The target was a Roadblock/LAMTOR2 domain-containing protein from Archaea.

Target sequence: MSFHRFEPVMEKRLIDDLLALEGVICASLISPDGFAIESSGAKNDLSSMVNLFDLRPQNSMLTTVGENGTLIGIKLDSNHVIAVRCQVSCNLGLIRIELKKVAKSMYSIL

Starting nanobody, numbered sequentially along the chain: DVQLQASGGGSVQAGGSLRLSCVASQNNVFSYGAGWYRQVPGSQRERVALILEDRTKYAGSVEGRFTISRDNAKNSIYLQMNNLKPEDSAVYYCRAVYDNEYWGQGTQVTVSS

All structures and outcomes described here were computed predictions, and no binding was measured.

The first mutant carried E53R, in CDR2 of the binder. In a word, its predicted binding was better than that of the starting design. Glu53 had formed a salt bridge with target Lys12. Arg53 paired with target Asp16 instead, hydrogen-bonded to the backbone of target Ser39, and lay against target Lys12 and Ser40. Binder Tyr32 also reached target Ser40, and binder Asp54 gained a salt bridge with target Arg13. These gains apparently outweighed placing a positive charge beside the lysine. This mutant became the reference, the best design so far and the basis for further substitutions.

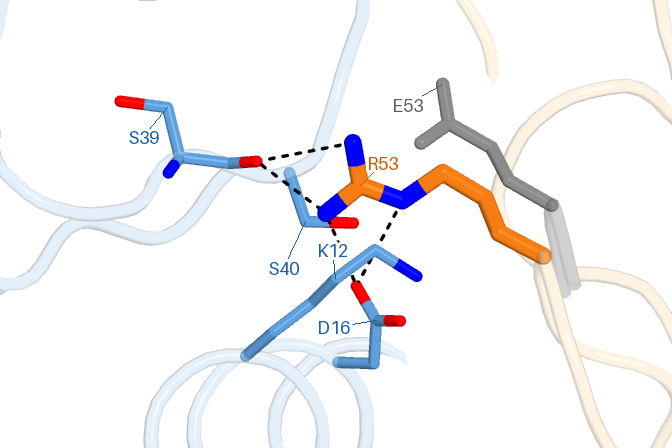
E53R with target Lys12, Asp16, Ser39 and Ser40, showing the old side chain in gray, the new one in orange and target residues in blue. In every panel, a dashed line is a polar contact in that particular model; the text counts only contacts that most of the models share.

Modeling suggested that Y32L with R53I greatly loosened binding relative to the reference. Tyr32, in CDR1, had rested on target Ser40, Gly41 and Ala42, while Arg53 had supplied polar bonds that an isoleucine side chain cannot make. The mutant could not be placed reliably on the target, and either substitution might have been responsible. Neither was kept.

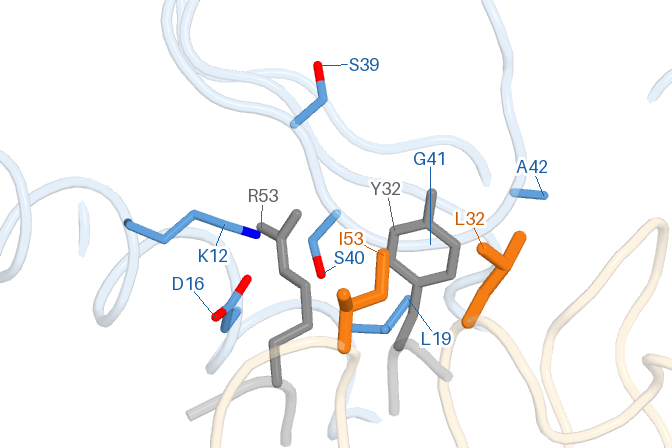
Y32L and R53I with target Lys12, Asp16, Leu19 and Ser39 to Ala42.

Substitution Y98N, in CDR3, was predicted to underperform the reference. Asn98 retained the backbone-to-backbone hydrogen bond with target Ala42 but lost the tyrosine's packing against that residue. Binder Tyr32 also slipped off target Ser40 and Ala42, and binder Arg53 off target Ser40. The ring probably helped seat the binder along this stretch, and Tyr98 was retained.

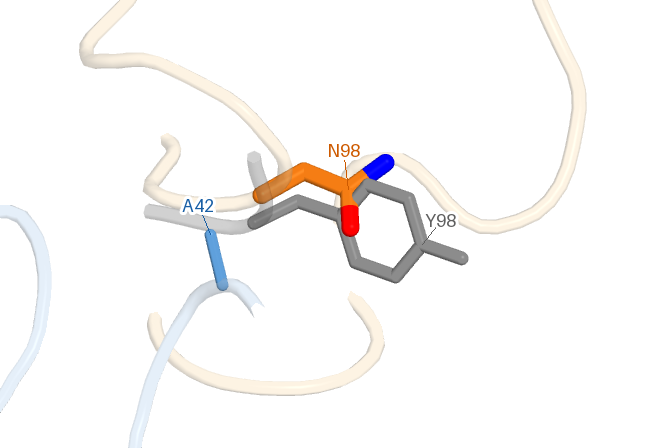
Y98N beside target Ala42.

For D54N, R95K and Y98K together, the short verdict was a far worse prediction. In the reference, Asp54 had formed salt bridges with target Lys12 and Arg13, Tyr98 had lain against target Ala42, and Arg95 had hydrogen-bonded to the backbone of target Leu19, Leu21 and Val24. Lysine lacks arginine's broad, flat array of donors and may have been unable to span that backbone. However, no dependable binding geometry emerged, and R95K was never tried alone. The set was dropped.

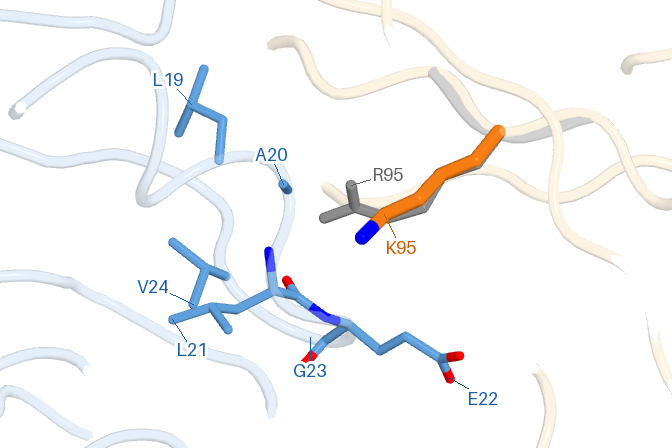
R95K, overlaid on the reference pose, with target Leu19 to Val24.

The modeled complex suggested that R53G, R55N and N100D together tightened binding. Gly53 gave up the arginine's interactions and only grazed target Asp16. Asn55 still lay against target Arg13 but lost the hydrogen bond to its backbone and the salt bridge with target Asp17. Asp100 hydrogen-bonded to target Gln87, as Asn100 had. Binder Asp54 lost both its salt bridge with target Arg13 and its unfavorable proximity to target Asp16, while binder Leu52 gained packing against target Asp17, Leu19 and Ala20. Glycine may have let CDR2 settle closer to the target helix, although no substitution could be credited individually. This mutant became the reference.

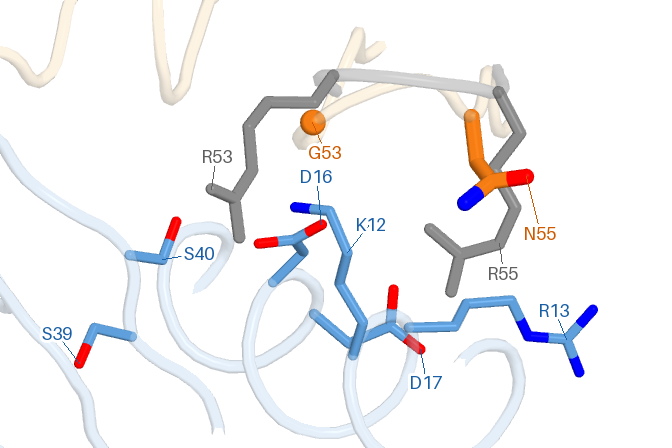
R53G and R55N with target Lys12, Arg13, Asp16, Asp17, Ser39 and Ser40.

The set G33T, K57M and D100N fell far below the reference in predicted standing. Thr33 pressed against target Leu19, which Gly33 had hardly reached, and Asn100 kept the hydrogen bond to target Gln87. Met57, however, lost the lysine's salt bridge with target Asp17, and binder Leu52 lost contact with the same aspartate. Removing the charge pair was a plausible cause, though a branched side chain at binder position 33 might also have fitted poorly. The reference stood.

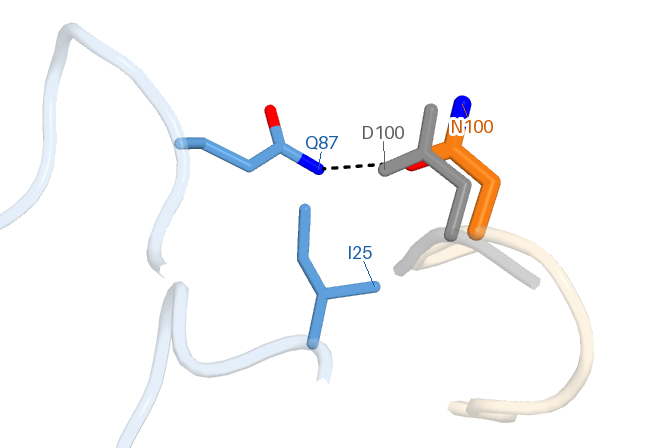
D100N with target Ile25 and Gln87.

Summed up in a word, the prediction for G33A with N55R was better. Where Gly33 had only brushed target Leu19, Ala33 set a methyl group against it. Asn55 had merely leaned on target Arg13, whereas the restored Arg55 also hydrogen-bonded to its backbone and formed a salt bridge with target Asp17. These gains seemed to offset both the like charges of the neighboring arginines and the loss of contact between binder Leu52 and target Asp17. Both substitutions were carried into the new reference.

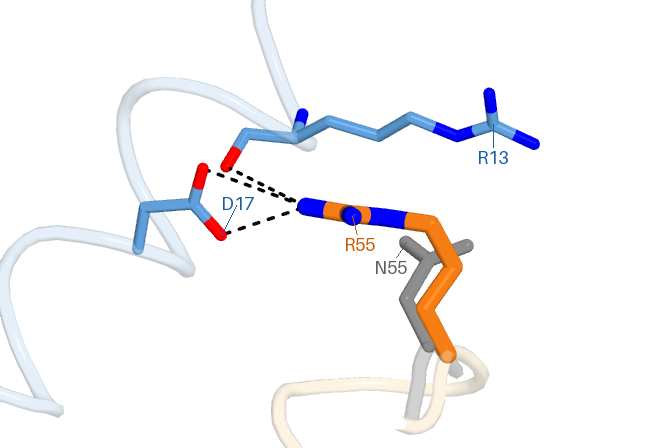
N55R with target Arg13 and Asp17.

Modeling indicated that A33L, Y98V and E101L together weakened binding sharply. Ala33 had contacted target Leu19, Tyr98 had engaged target Ala42, and Glu101 had hydrogen-bonded to the backbone of target Gly23. Leucine may have been too bulky at position 33, and its side chain could not supply the hydrogen bond at 101. With no trustworthy pose, these explanations remained conjecture, and the set was discarded.

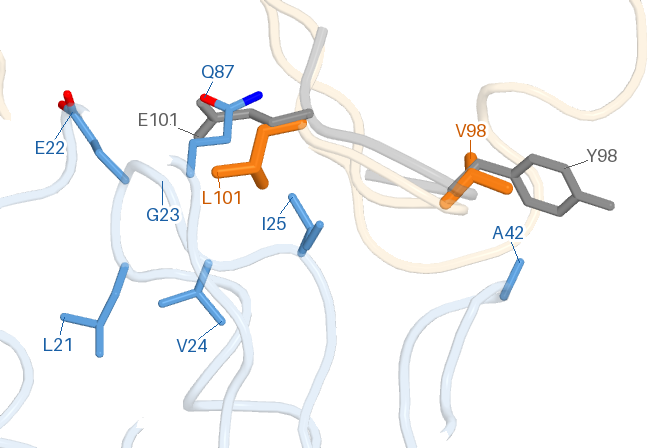
E101L and Y98V, overlaid on the reference pose, with target Leu21 to Ile25, Ala42 and Gln87.

The pair V97L and D99E was computed to underperform the reference by a wide margin. Val97 had fitted against target Leu19 and Ile25, while Asp99 had only skimmed target Ala42 and Lys43. Each substitution kept the residue's chemistry but lengthened it by a carbon. Crowding at the more closely packed position 97 seemed the likelier problem, but the mutant's placement was too uncertain to confirm it. Neither was adopted.

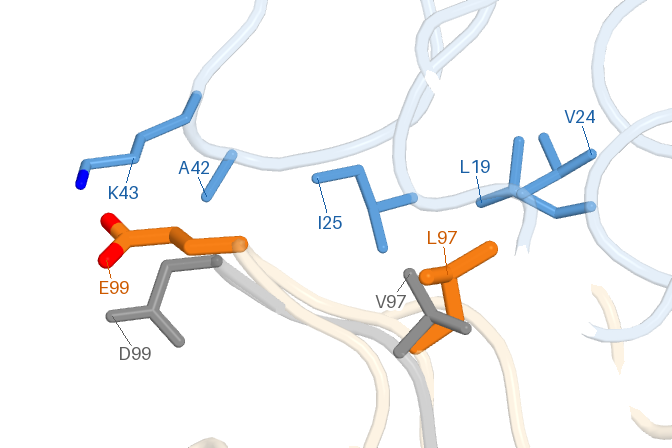
V97L and D99E, overlaid on the reference pose, with target Leu19, Val24, Ile25, Ala42 and Lys43.

For R55N alone, the one-word prediction was worse. Asn55 stayed against target Arg13 but lost the hydrogen bond to its backbone and the salt bridge with target Asp17. Binder Val97 also drew away from target Leu19. This isolated a benefit of Arg55, which was kept, and suggested that the earlier triple mutant containing R55N had improved despite that substitution.

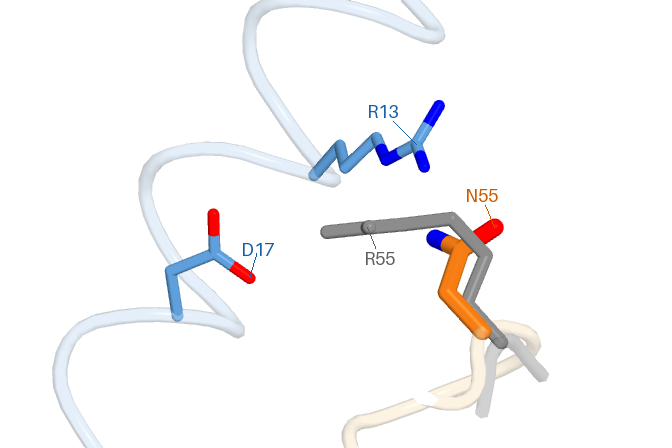
R55N with target Arg13 and Asp17.

In the modeled complex, Y32N, G53R and D99N together loosened binding greatly. Asn32 held on to target Gly41 but no longer covered target Ser40 and Ala42, and Asn99 remained peripheral. Arg53 recovered its bonds to target Asp16 and the Ser39 backbone, but binder Asp54 again approached the like-charged target Asp16. Packing was also lost between binder Leu52, Val97 and Tyr98 and target Ala20, Leu19 and Ala42, respectively. The added polar bonds apparently could not compensate for a looser overall fit, and the reference was unchanged.

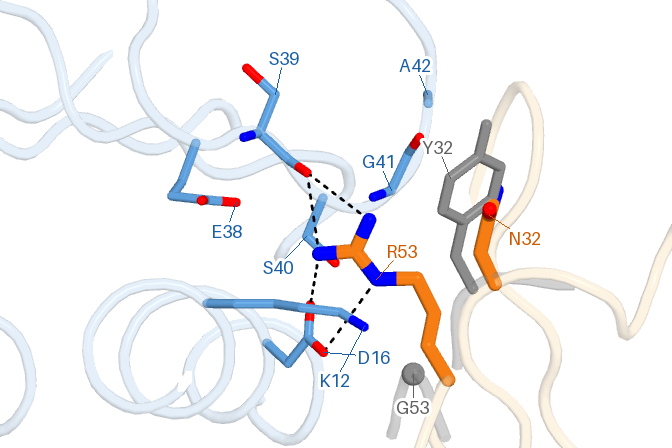
Y32N and G53R with target Lys12, Asp16 and Glu38 to Ala42.

Substitution R55G was predicted to trail far behind the reference. Without a side chain, position 55 lost its hold on target Arg13 and Asp17 and made no lasting contact. Farther away, binder Tyr32, Val97 and Tyr98 lost packing against target Ser40, Leu19 and Ala42, respectively. Arg55 therefore seemed to steady the wider interface, and it stayed.

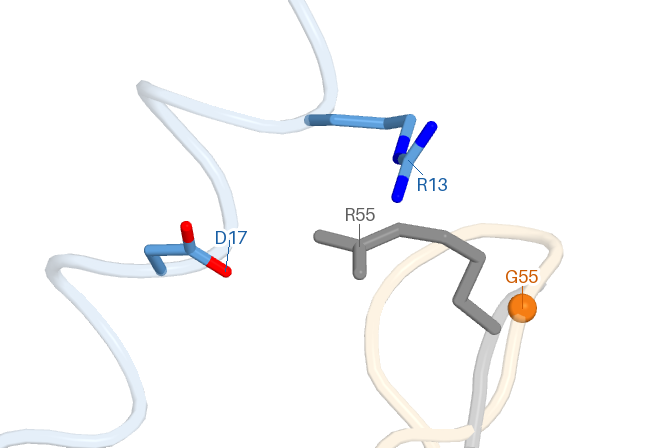
R55G with target Arg13 and Asp17.

Put briefly, the prediction for the framework substitution L50F was far worse. Leu50 had touched target Ala20, and Phe50 reached target Leu19 as well. Binder Tyr32 gained contact with target Leu19 and a hydrogen bond to the backbone of target Gly41, and binder Arg55 gained a salt bridge with target Asp16. In exchange, binder Tyr32, Ala33 and Leu52 came off target Ala42, Leu19 and Ala20, respectively. The ring may have displaced well-fitted neighbors, though the contacts alone did not explain so large a decline. Leu50 was kept.

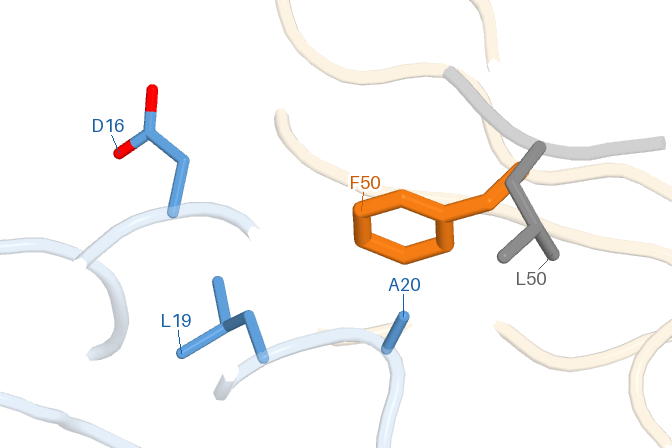
L50F with target Asp16, Leu19 and Ala20.

The computed complex suggested that Y32T, L52F and Y98A together weakened binding. Thr32 scarcely reached the target around Ser40 and Gly41, where the tyrosine had lain. Phe52 kept the leucine's contacts with target Asp16 and Ala20 but lost target Leu19, as did binder Val97. Ala98 preserved only the backbone hydrogen bond with target Ala42. Thinner packing at several sites probably accounted for the result, and the set was not carried forward.

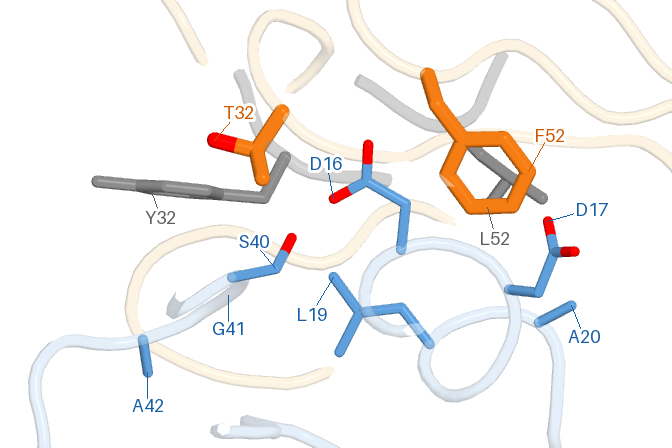
L52F and Y32T with target Asp16, Asp17, Leu19, Ala20 and Ser40 to Ala42.

For the pair L52Y and R55S, predicted standing was far below the reference. Leu52 had nestled against target Asp16, Leu19 and Ala20, where tyrosine may have been too large. Serine was probably too short to replace Arg55 at target Arg13 and Asp17, and it carried no charge. No convincing complex was obtained, and both were dropped.

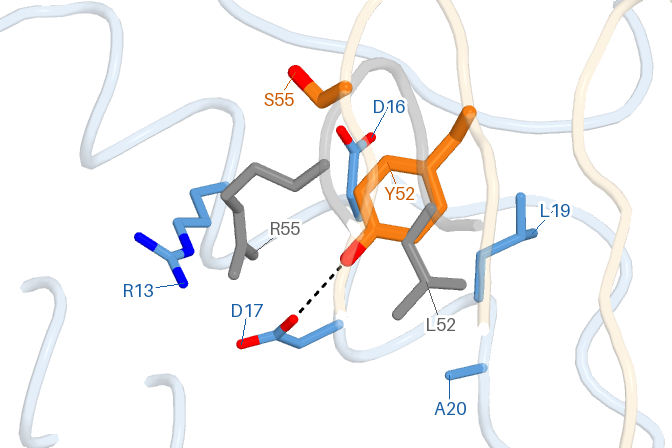
L52Y and R55S with target Arg13, Asp16, Asp17, Leu19 and Ala20.

The combination L52Y, R55N and Y98D was, in short, predicted to be much worse. Its orientation on the target was unresolved, so new contacts could not be read. R55N had already been unfavorable alone, and disturbing Leu52 on the target helix and Tyr98 on target Ala42 plausibly added to that cost. The reference was retained.

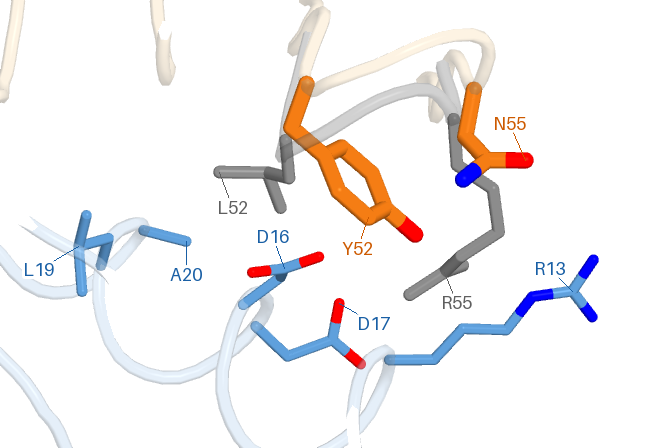
L52Y and R55N, overlaid on the reference pose, with target Arg13, Asp16, Asp17, Leu19 and Ala20.

The modeled complex suggested that Y32F left binding about unchanged. Phe32 covered target Ser40, Gly41 and Ala42 just as Tyr32 had. This implied that the flat aromatic ring did the work and the hydroxyl added little. With no clear gain, the reference kept Tyr32.

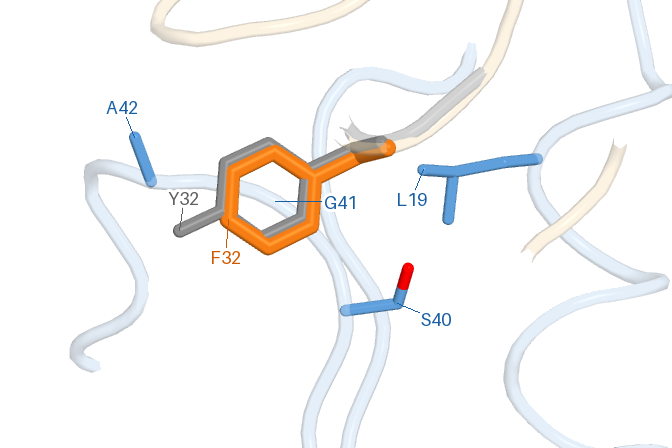
Y32F with target Leu19, Ser40, Gly41 and Ala42.

Substitution R55V was predicted to underperform the reference severely and was not kept. A short, nonpolar side chain could neither hydrogen-bond to the backbone of target Arg13 nor pair with target Asp17, and no reliable pose was found. Together with the asparagine and glycine mutants, this suggested that position 55 benefited from arginine's reach and positive charge.

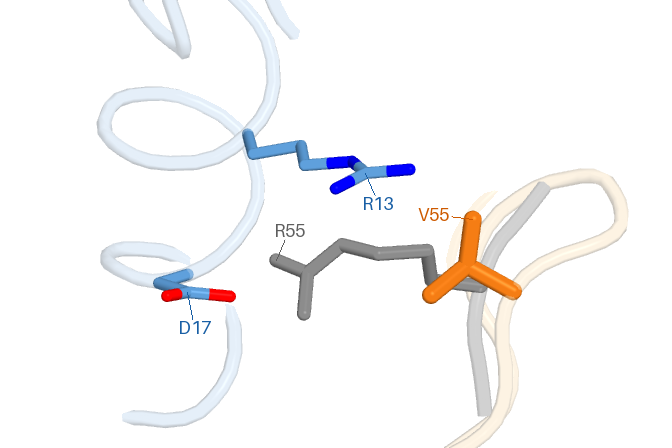
R55V, overlaid on the reference pose, with target Arg13 and Asp17.

The best design overall was the reference established by G33A with N55R. It differed from the starting nanobody by G33A, E53G and N100D, was predicted to bind far better, and had a confidently modeled interface.

Final sequence: DVQLQASGGGSVQAGGSLRLSCVASQNNVFSYAAGWYRQVPGSQRERVALILGDRTKYAGSVEGRFTISRDNAKNSIYLQMNNLKPEDSAVYYCRAVYDDEYWGQGTQVTVSS

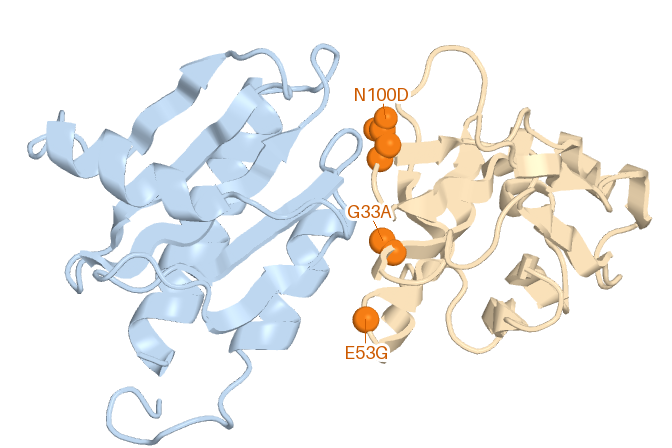
The whole final complex, with the target in pale blue, the binder in pale orange and the side chains that differ from the start as orange spheres.

The predictions favored a binder that fitted closely around target Leu19, Ala20 and Ile25 with small or medium nonpolar side chains, namely Ala33, Leu50, Leu52 and Val97. Along target Ser40 to Ala42, they favored aromatic rings: tyrosine or phenylalanine at binder position 32 and tyrosine at 98. Target Asp17 was best met by long, positive side chains, with direct evidence for binder Arg55 and only indirect evidence for Lys57. Binder Gly53 and Asp100 belonged to the best design, but their separate contributions were not established.

The favored interface also kept binder Arg95, Glu101 and Tyr37 hydrogen-bonded to the target backbone between Leu19 and Val24. In the binder framework, Arg45 paired with target Glu22, Trp103 lay against that glutamate, and Arg47 touched target Ala20, although these residues and Tyr37 were never varied.

The predictions argued against shortening binder Arg55, enlarging Leu50 or removing the ring of Tyr98. Less certainly, because the substitutions came in groups, they disfavored extra bulk at binder positions 33, 52 and 97, a nonaromatic residue at 32, and replacement of Lys57, Arg95 or Glu101. New polar bonds were generally not favored when they came at the expense of close packing around target Leu19 and Ala20.